# An antibody Fv against Fumarase D, edit by edit

The target is Fumarase D, or possibly one domain of it, and the binder is an antibody Fv with a heavy chain (HC) and a light chain (LC). Every structure and binding outcome here comes from computational prediction rather than measurement.

Target sequence: MKDRTYESITSEDEVCCIIGQAVIELSTEQQPVTKSTLALKLLSMADRDSDDERVLLYWIARKAINQPQYLVNQQQQWA

Starting design: VH: EVQLVQSGAEVKKPGASVKVSCKASGYPITGSFLYWVRQAPGQGLEWIGEILPVSGATNFNEKFKSRATLTVDTSTSTAYLELSSLRSEDTAVYYCARPGRDYYWGQGTLVTVSS VL: DIQMTQSPSSLSASVGDRVTITCKASQNIDRMLAWFQQKPGKAPKGLIRSLSKRQSGVPSRFSGSGSGTDFTLTISSLQPEDFATYYCQQFYDDEYTFGQGTKVEIK

Here is the predicted structure of the unmutated complex.
Amino acid sequence: MKDRTYESITSEDEVCCIIGQAVIELSTEQQPVTKSTLALKLLSMADRDSDDERVLLYWIARKAINQPQYLVNQQQQWA
Amino acid sequence: EVQLVQSGAEVKKPGASVKVSCKASGYPITGSFLYWVRQAPGQGLEWIGEILPVSGATNFNEKFKSRATLTVDTSTSTAYLELSSLRSEDTAVYYCARPGRDYYWGQGTLVTVSS
Amino acid sequence: DIQMTQSPSSLSASVGDRVTITCKASQNIDRMLAWFQQKPGKAPKGLIRSLSKRQSGVPSRFSGSGSGTDFTLTISSLQPEDFATYYCQQFYDDEYTFGQGTKVEIK
């Protein structure tokens, strides 16, 4: 049986990495980093990723930019 | 194959509450958001709100925020919409839906509110 | 919140016709628009996600286009199975509103 603490930490780490990757891609493309450009970048990253299981992570990332509860609610371990 | 199977039709009186279930199969319920949408007879689609089952986080259309509750029981792979203080204008088919690369919809649950 | 206005509310068309349905947003929603098809007595079915991406099993005669505030669903050659009601939905902000629907009927 999988450890729920491990799964929780892994998902949060992946979401944070996805947001970081979006920031790096925007910077590389010489685009400003804003909530709007991040949201659009995350949408395009989701569209090009062949892994269907990661689609949720991109959606969580996009939602968390404006609604942190989608990330904070999973983060008892971050306190 | 992803399936969302909803509970049966309900008849309620004004002021009552209704609780509609949506059982997910073919994917782990924690693997996506779940949306709730309703459709009054002869009318269009109206988004009620969403839940992220992995954490329980929710967000609502402001119209429903004070009366709607979304929950998930991950052990039974079942999501619930509870709508309180029912009025006749709440008569509608209520759908659950799973967004993603492909959208999947439940079959709908007719809730009739009549005196 | 963001209002979505579809036009026309209904239209009559013949098999083989090119059908165009428009959806206007009350503010810029970038590419964050989806299209759904609903036949009488059935649950809706996803057609187009993220403006122009067809969902699995959706025929190539369906296409989505537009940007910003003005969006179009096009059916290039209407088939008998395409007579239905079509809805747009924005997912730009925190409340995912639908358009009021466009009913496509047999002429």

Residues are numbered sequentially along each chain, without an antibody numbering scheme. Binder residues carry HC or LC, and unprefixed residues belong to the target.

The starting design sits on a mostly helical surface. HC F33 lies across L56, W59, I60, K63 and Y70, with HC L52 also against I60 and Y70. LC M32 and LC F91 together cover A39, L40, L43 and W59. Salt bridges join HC E50 to K63, HC R101 to D52 and LC R49 to D47. Each variant is made from, and compared with, the working design, the best so far.

## HC S32G + LC D30Q

HC S32 grazes L56, and LC D30 rests against L40. This variant's predicted binding is on par with that of the working design. The glycine still grazes L56, while the glutamine hydrogen-bonds to S36, apparently an even trade for the L40 contact. Neither edit is kept.

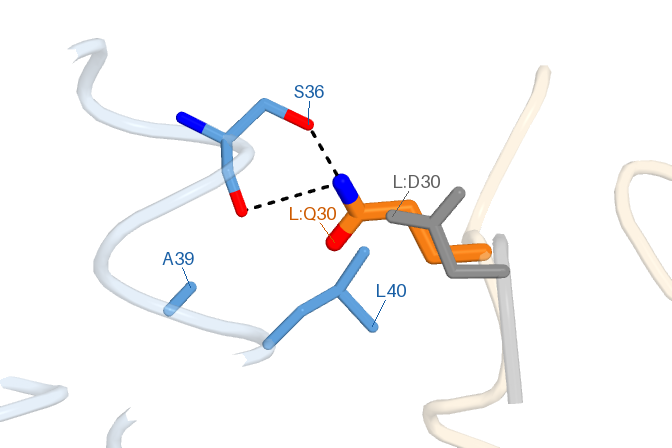
LC D30Q near S36, A39 and L40, with the old side chain gray, the new one orange and target residues blue. Only one of the repeated predictions is pictured each time, with dashes for its possible hydrogen bonds; only those that persist from model to model count as bonds in the text.

## HC F33I + HC Y35R + HC L52A

HC F33 and HC L52 cover the patch around I60 and Y70, and HC Y35 brushes W59. Together the edits sharply decrease predicted affinity and are discarded. No reliable pose emerges. Shrinking two hydrophobic side chains while adding a charge nearby probably undermines the patch, though no single edit can be blamed.

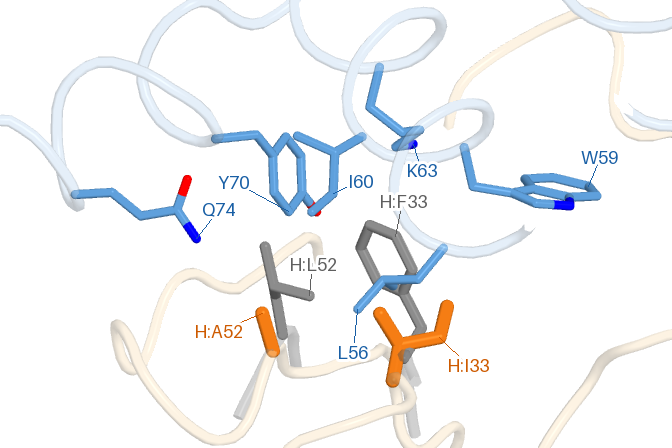
HC F33I and HC L52A overlaid on the earlier design's pose, with L56, W59, I60, K63 and Y70.

## HC A57K + HC T58L

HC A57 leans on Y70, and HC T58 just reaches Q69 and Y70. The variant is predicted to bind about as well and is set aside. The lysine lies along Q69 and Y70, while the leucine stays peripheral. The hydrogen bond to Q67 passes from HC N59 to LC D94, so gains and losses may cancel.

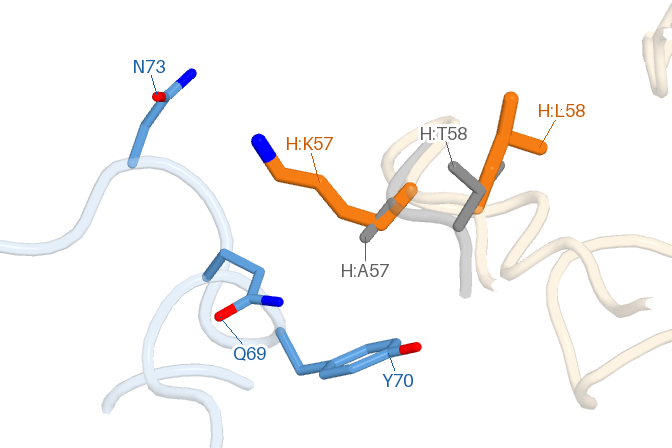
HC A57K and HC T58L beside Q69, Y70 and N73.

## HC Y35G + LC K53G

HC Y35 brushes W59, and LC K53 lies against D47. The computed effect on binding is a reduction, so both edits are dropped. HC G35 has no lasting target contact, and LC G53 hardly reaches D47. Despite a new salt bridge from HC R98 to D52, HC L52 loses I60 and HC N59 its bond to Q67. The removed side chains may have supported the surrounding interface.

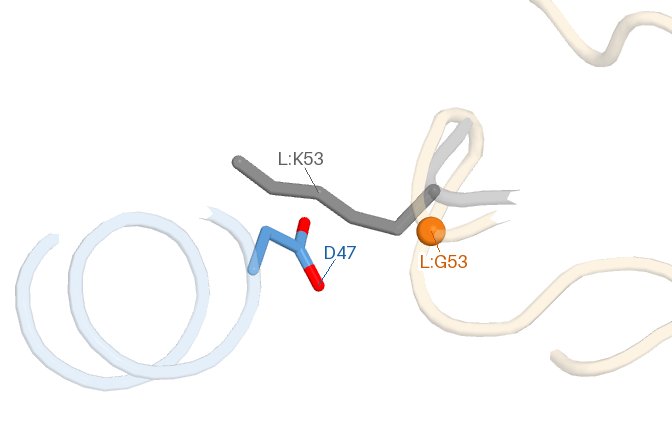
LC K53G near D47, with the old binder overlaid on the new pose.

## LC D30N

LC D30 rests against L40. With asparagine here, modelled binding matches that of the working design, which stays unchanged. Like the earlier glutamine, the amide exchanges L40 for a hydrogen bond to S36, suggesting that the negative charge matters little.

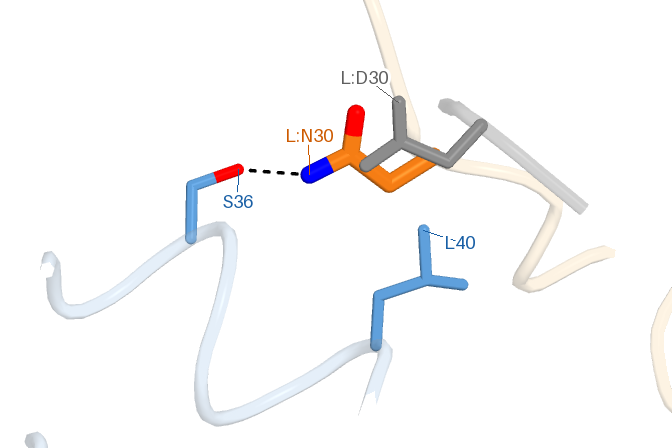
LC D30N beside S36 and L40.

## HC G100L + LC M32Y

HC G100 makes no lasting target contact, while LC M32 touches A39, L40 and L43. The pair increases predicted affinity and enters the working design. The leucine settles against L56 and W59. The tyrosine keeps L40 and L43 and hydrogen-bonds to the S44 backbone. LC D94 gains a salt bridge to K63, while LC R49 loses its bridge to D47. Fuller hydrophobic coverage is a plausible cause, but the two contributions cannot be separated.

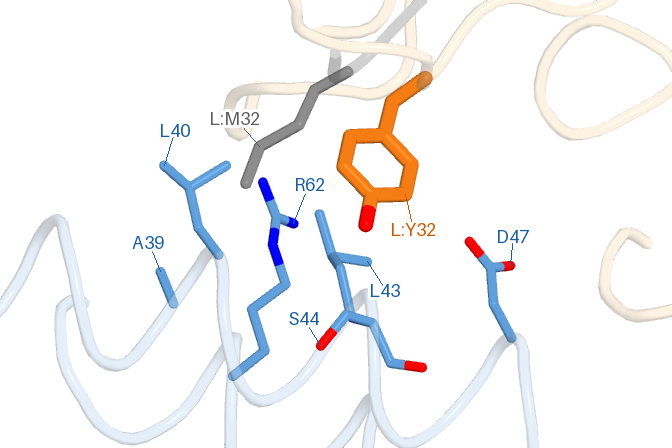
LC M32Y among A39, L40, L43, S44 and D47.

## HC S55V + LC D94N

HC S55 skims Y70, N73 and Q74, and LC D94 forms the salt bridge with K63. The variant is expected to bind about equally well and is not kept. The valine contacts T10, Y70 and N73, with a backbone hydrogen bond to Q74. The asparagine holds K63 by a hydrogen bond only, which may offset those additions.

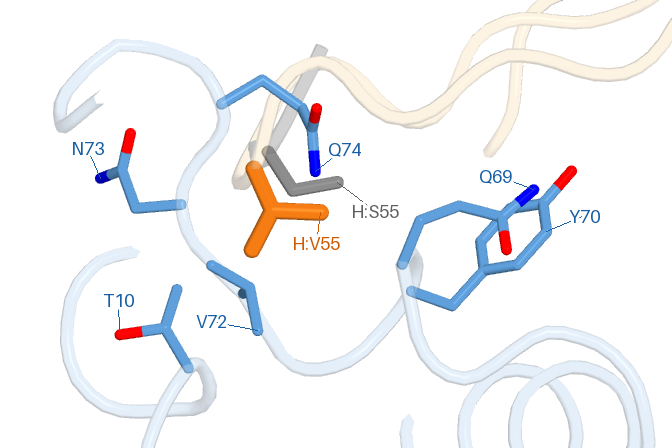
HC S55V near T10, Y70, N73 and Q74.

## HC G31I

HC G31 lies just within reach of L56. The edit's predicted effect is weaker binding, so glycine stays. Isoleucine touches L56 no more firmly, and the contacts do not explain the loss. The loop may need a backbone shape that glycine adopts more easily.

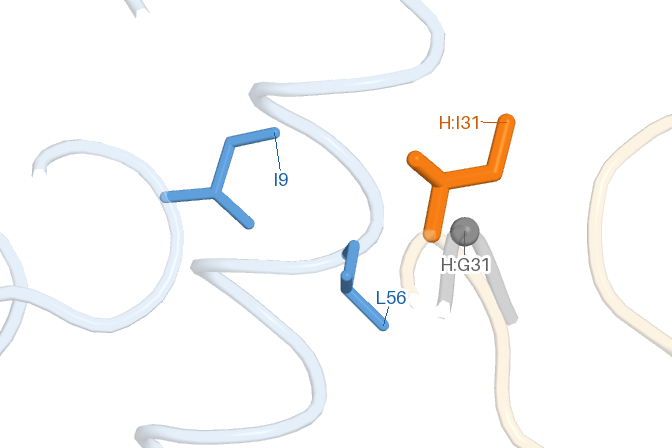
HC G31I near I9 and L56.

## LC Y92V

LC Y92 rests on L40 and hydrogen-bonds to R62 through its backbone. The valine variant's predicted binding is stronger, and it becomes the working design. Both contacts survive, while LC F91 gains contact with L43 and HC N59 with Q67. The smaller side chain probably lets the loop seat more closely, and the backbone bond needs no ring.

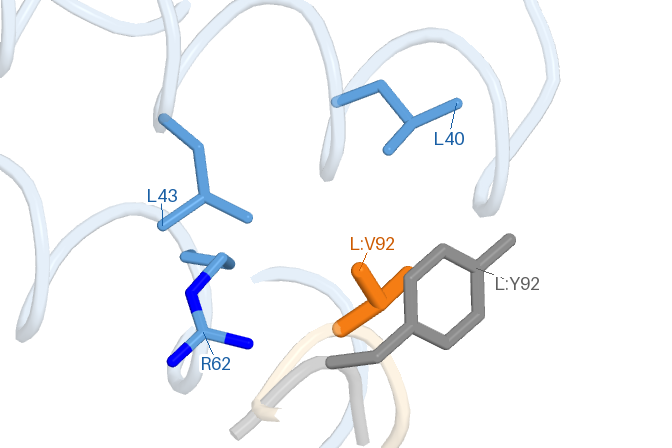
LC Y92V beside L40, L43 and R62.

## HC T58V

HC T58 lightly touches Q67, Q69 and Y70. The edit does not appreciably alter computed affinity, and threonine is retained. The similarly shaped valine only grazes Y70, so the hydroxyl seems to contribute little.

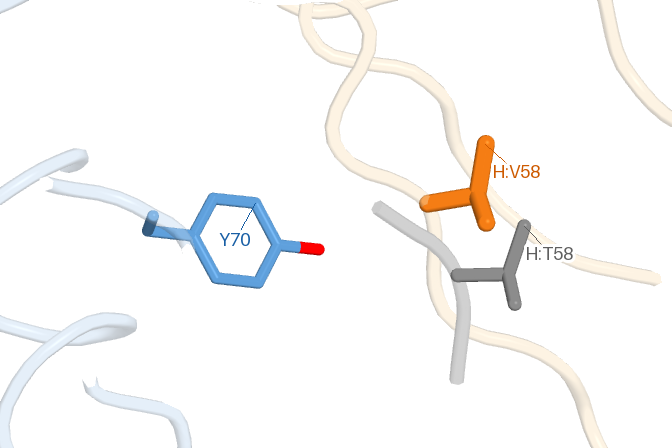
HC T58V next to Y70.

## HC T30R + HC F33L + HC L52K

HC T30 skims L56, while HC F33 and HC L52 still cover I60 and Y70. The variant is predicted to bind far worse and is discarded. Its placement is too uncertain to read contacts from. A lysine in a hydrophobic patch near K63 could be costly, but the accompanying edits may also contribute.

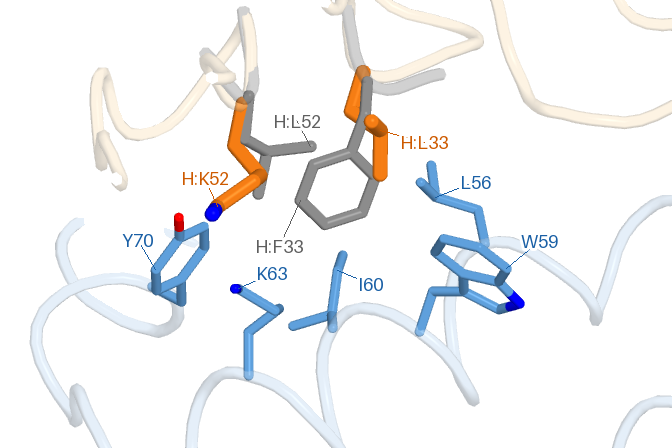
HC F33L and HC L52K overlaid on the earlier design's pose, with L56, W59, I60, K63 and Y70.

## LC I29E

LC I29 makes only glancing contact with L40. The modelled effect is a large reduction in binding, so isoleucine stays. The glutamate has no lasting target contact, and nearby LC Y32 loses both L40 and its bond to S44. Isoleucine likely anchors this loop from within, a role that a charged side chain fills poorly.

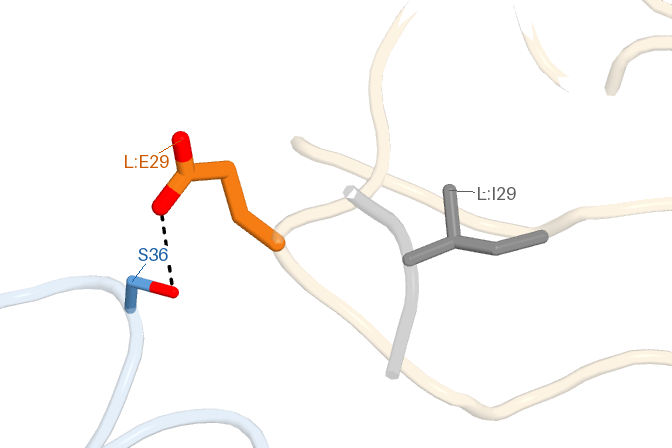
LC I29E with S36, the old binder overlaid on the new pose.

## HC E50L + LC R31L

HC E50 pairs with K63 and hydrogen-bonds to Y70, while LC R31 brushes D47. Predicted binding is far weaker than that of the working design, and neither edit is kept. The complex has no dependable pose. Leucine can make neither of the glutamate's polar bonds, making HC E50L the likelier cause, although it is not tested alone.

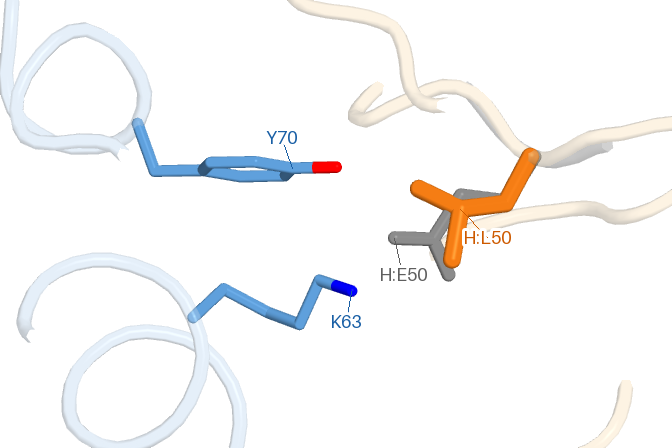
HC E50L overlaid on the earlier design's pose, with K63 and Y70.

## HC F33E + HC P99E + LC D93Y

HC F33 spans L56, W59, I60, K63 and Y70. HC P99 has no lasting target contact, and LC D93 grazes R62. The combination raises predicted affinity and becomes the working design. HC E33 retains only W59, HC E99 hydrogen-bonds to W59, and LC Y93 rests against S36. HC E50 and HC L52 extend to W59 and L56 respectively, while LC D94 loses its salt bridge. Neighbors thus seem to compensate for the missing ring, and the tryptophan's NH offers glutamate a partner, but the gain belongs to the set.

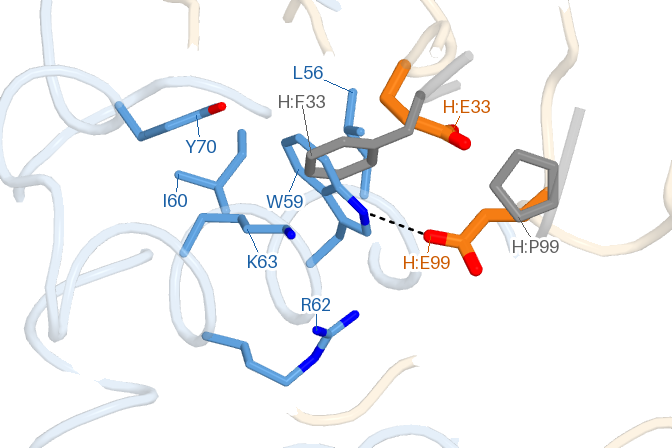
HC F33E and HC P99E among L56, W59, I60, K63 and Y70.

## HC E33F + HC V54R + LC D30G

HC E33 touches W59, HC V54 makes no lasting target contact, and LC D30 now only skims L40. The variant is predicted to bind about as well and is set aside. Phenylalanine regains its broad footprint as HC L52 withdraws from L56 and W59. The arginine pairs with E53, and the glycine stays marginal. Either side chain therefore seems workable at HC position 33.

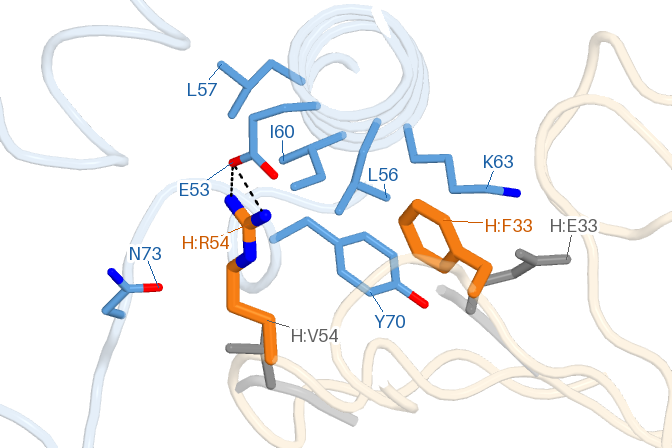
HC E33F and HC V54R with E53, L56, I60, K63 and Y70.

## HC V54R

HC V54 has no lasting hold on the target. The computed effect of this edit alone is neutral, and valine stays. Here the arginine merely brushes L56, L57 and I60 without pairing with E53, suggesting that the earlier salt bridge is not a dependable anchor.

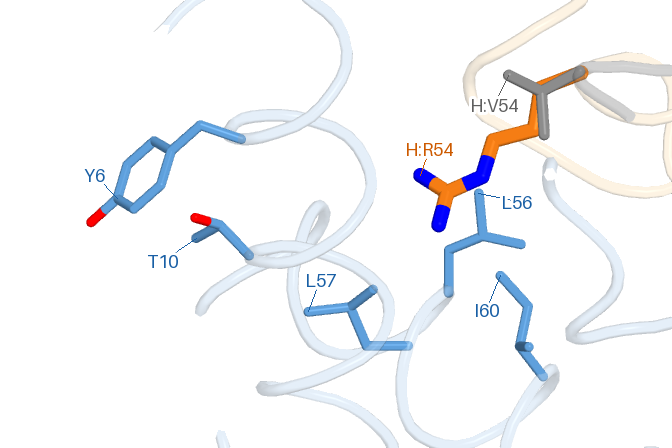
HC V54R near L56, L57 and I60.

## HC N59V

HC N59 lies against Q67 and Y70 and hydrogen-bonds to Q67. This variant's predicted binding is weaker, so asparagine is retained. Valine touches both residues but cannot make the bond, and HC E33, HC E50 and HC L52 lose W59. That shift may matter too, since an earlier variant lost the same bond without a net cost.

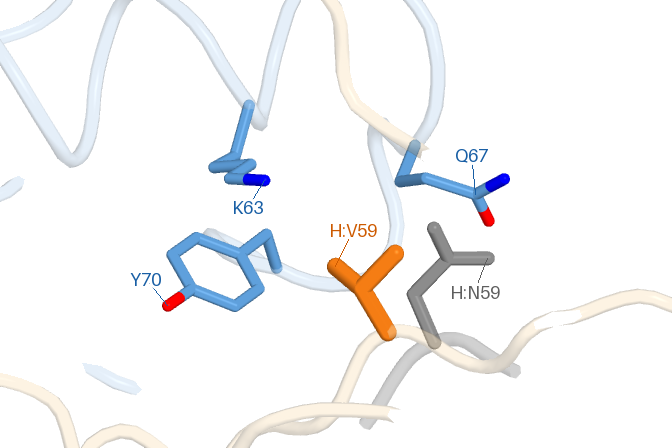
HC N59V beside K63, Q67 and Y70.

## HC G31W + LC F91Y + LC D94N

HC G31 grazes L56. LC F91 contacts L43 and bonds to R62 through its backbone, while LC D94 touches N66 and hydrogen-bonds to K63 and Q67. The edits lower predicted affinity and are dropped. Tryptophan adds no firm contact, tyrosine preserves the old ones, and asparagine only skims N66. HC E50 also loses its bond to Y70. Replacing HC G31 was unfavorable before and LC D94N was tolerated in another combination, but any of these edits could contribute here.

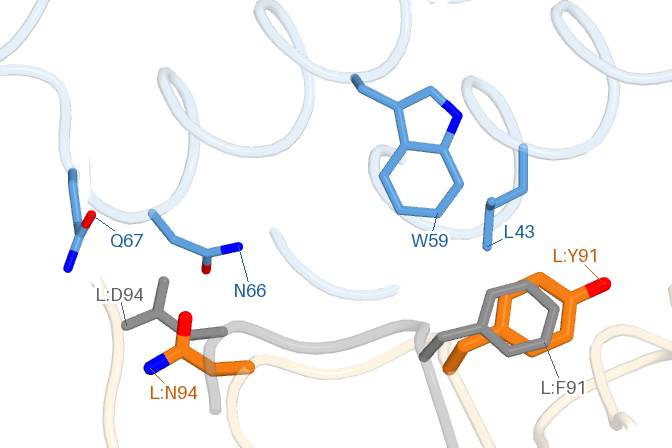
LC F91Y and LC D94N with L43, W59, N66 and Q67.

## The final design

The best design carries HC F33E + HC P99E + HC G100L + LC M32Y + LC Y92V + LC D93Y. It is predicted to bind far better than the start, with moderate confidence in the modelled interface.

Final sequence: VH: EVQLVQSGAEVKKPGASVKVSCKASGYPITGSELYWVRQAPGQGLEWIGEILPVSGATNFNEKFKSRATLTVDTSTSTAYLELSSLRSEDTAVYYCARELRDYYWGQGTLVTVSS VL: DIQMTQSPSSLSASVGDRVTITCKASQNIDRYLAWFQQKPGKAPKGLIRSLSKRQSGVPSRFSGSGSGTDFTLTISSLQPEDFATYYCQQFVYDEYTFGQGTKVEIK

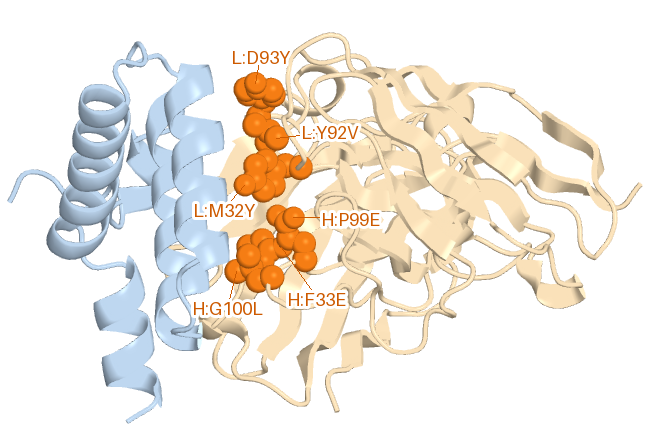
The final complex, with the target pale blue, the binder pale orange and side chains that differ from the start as orange spheres.

## What this target wants from a binder

The predictions favor covering two hydrophobic patches. HC L52 and HC L100 serve the one formed by L56, W59, I60 and Y70. LC Y32, LC F91 and a compact LC V92 serve L40 and L43. Of the adopted edits, only LC Y92V is shown to help on its own.

Around these patches, the models favor matched polar partners: acidic HC E50 for K63 and Y70, HC E99 for W59, basic HC R101 for D52, and HC N59 and LC D94 for Q67. The backbones of LC F91 and LC V92 hold R62. HC positions 33, 54 and 58 and LC position 30 accept some variation without predicted gain.

The predictions argue against a charge at LC position 29, bulk at HC position 31 and valine at HC position 59. Variants that replace HC E50, alter HC F33 and HC L52 together, or reduce HC Y35 and LC K53 to glycine also fare worse, though always with several edits at once. Even residues that scarcely meet the target can matter, probably by shaping the loops that do.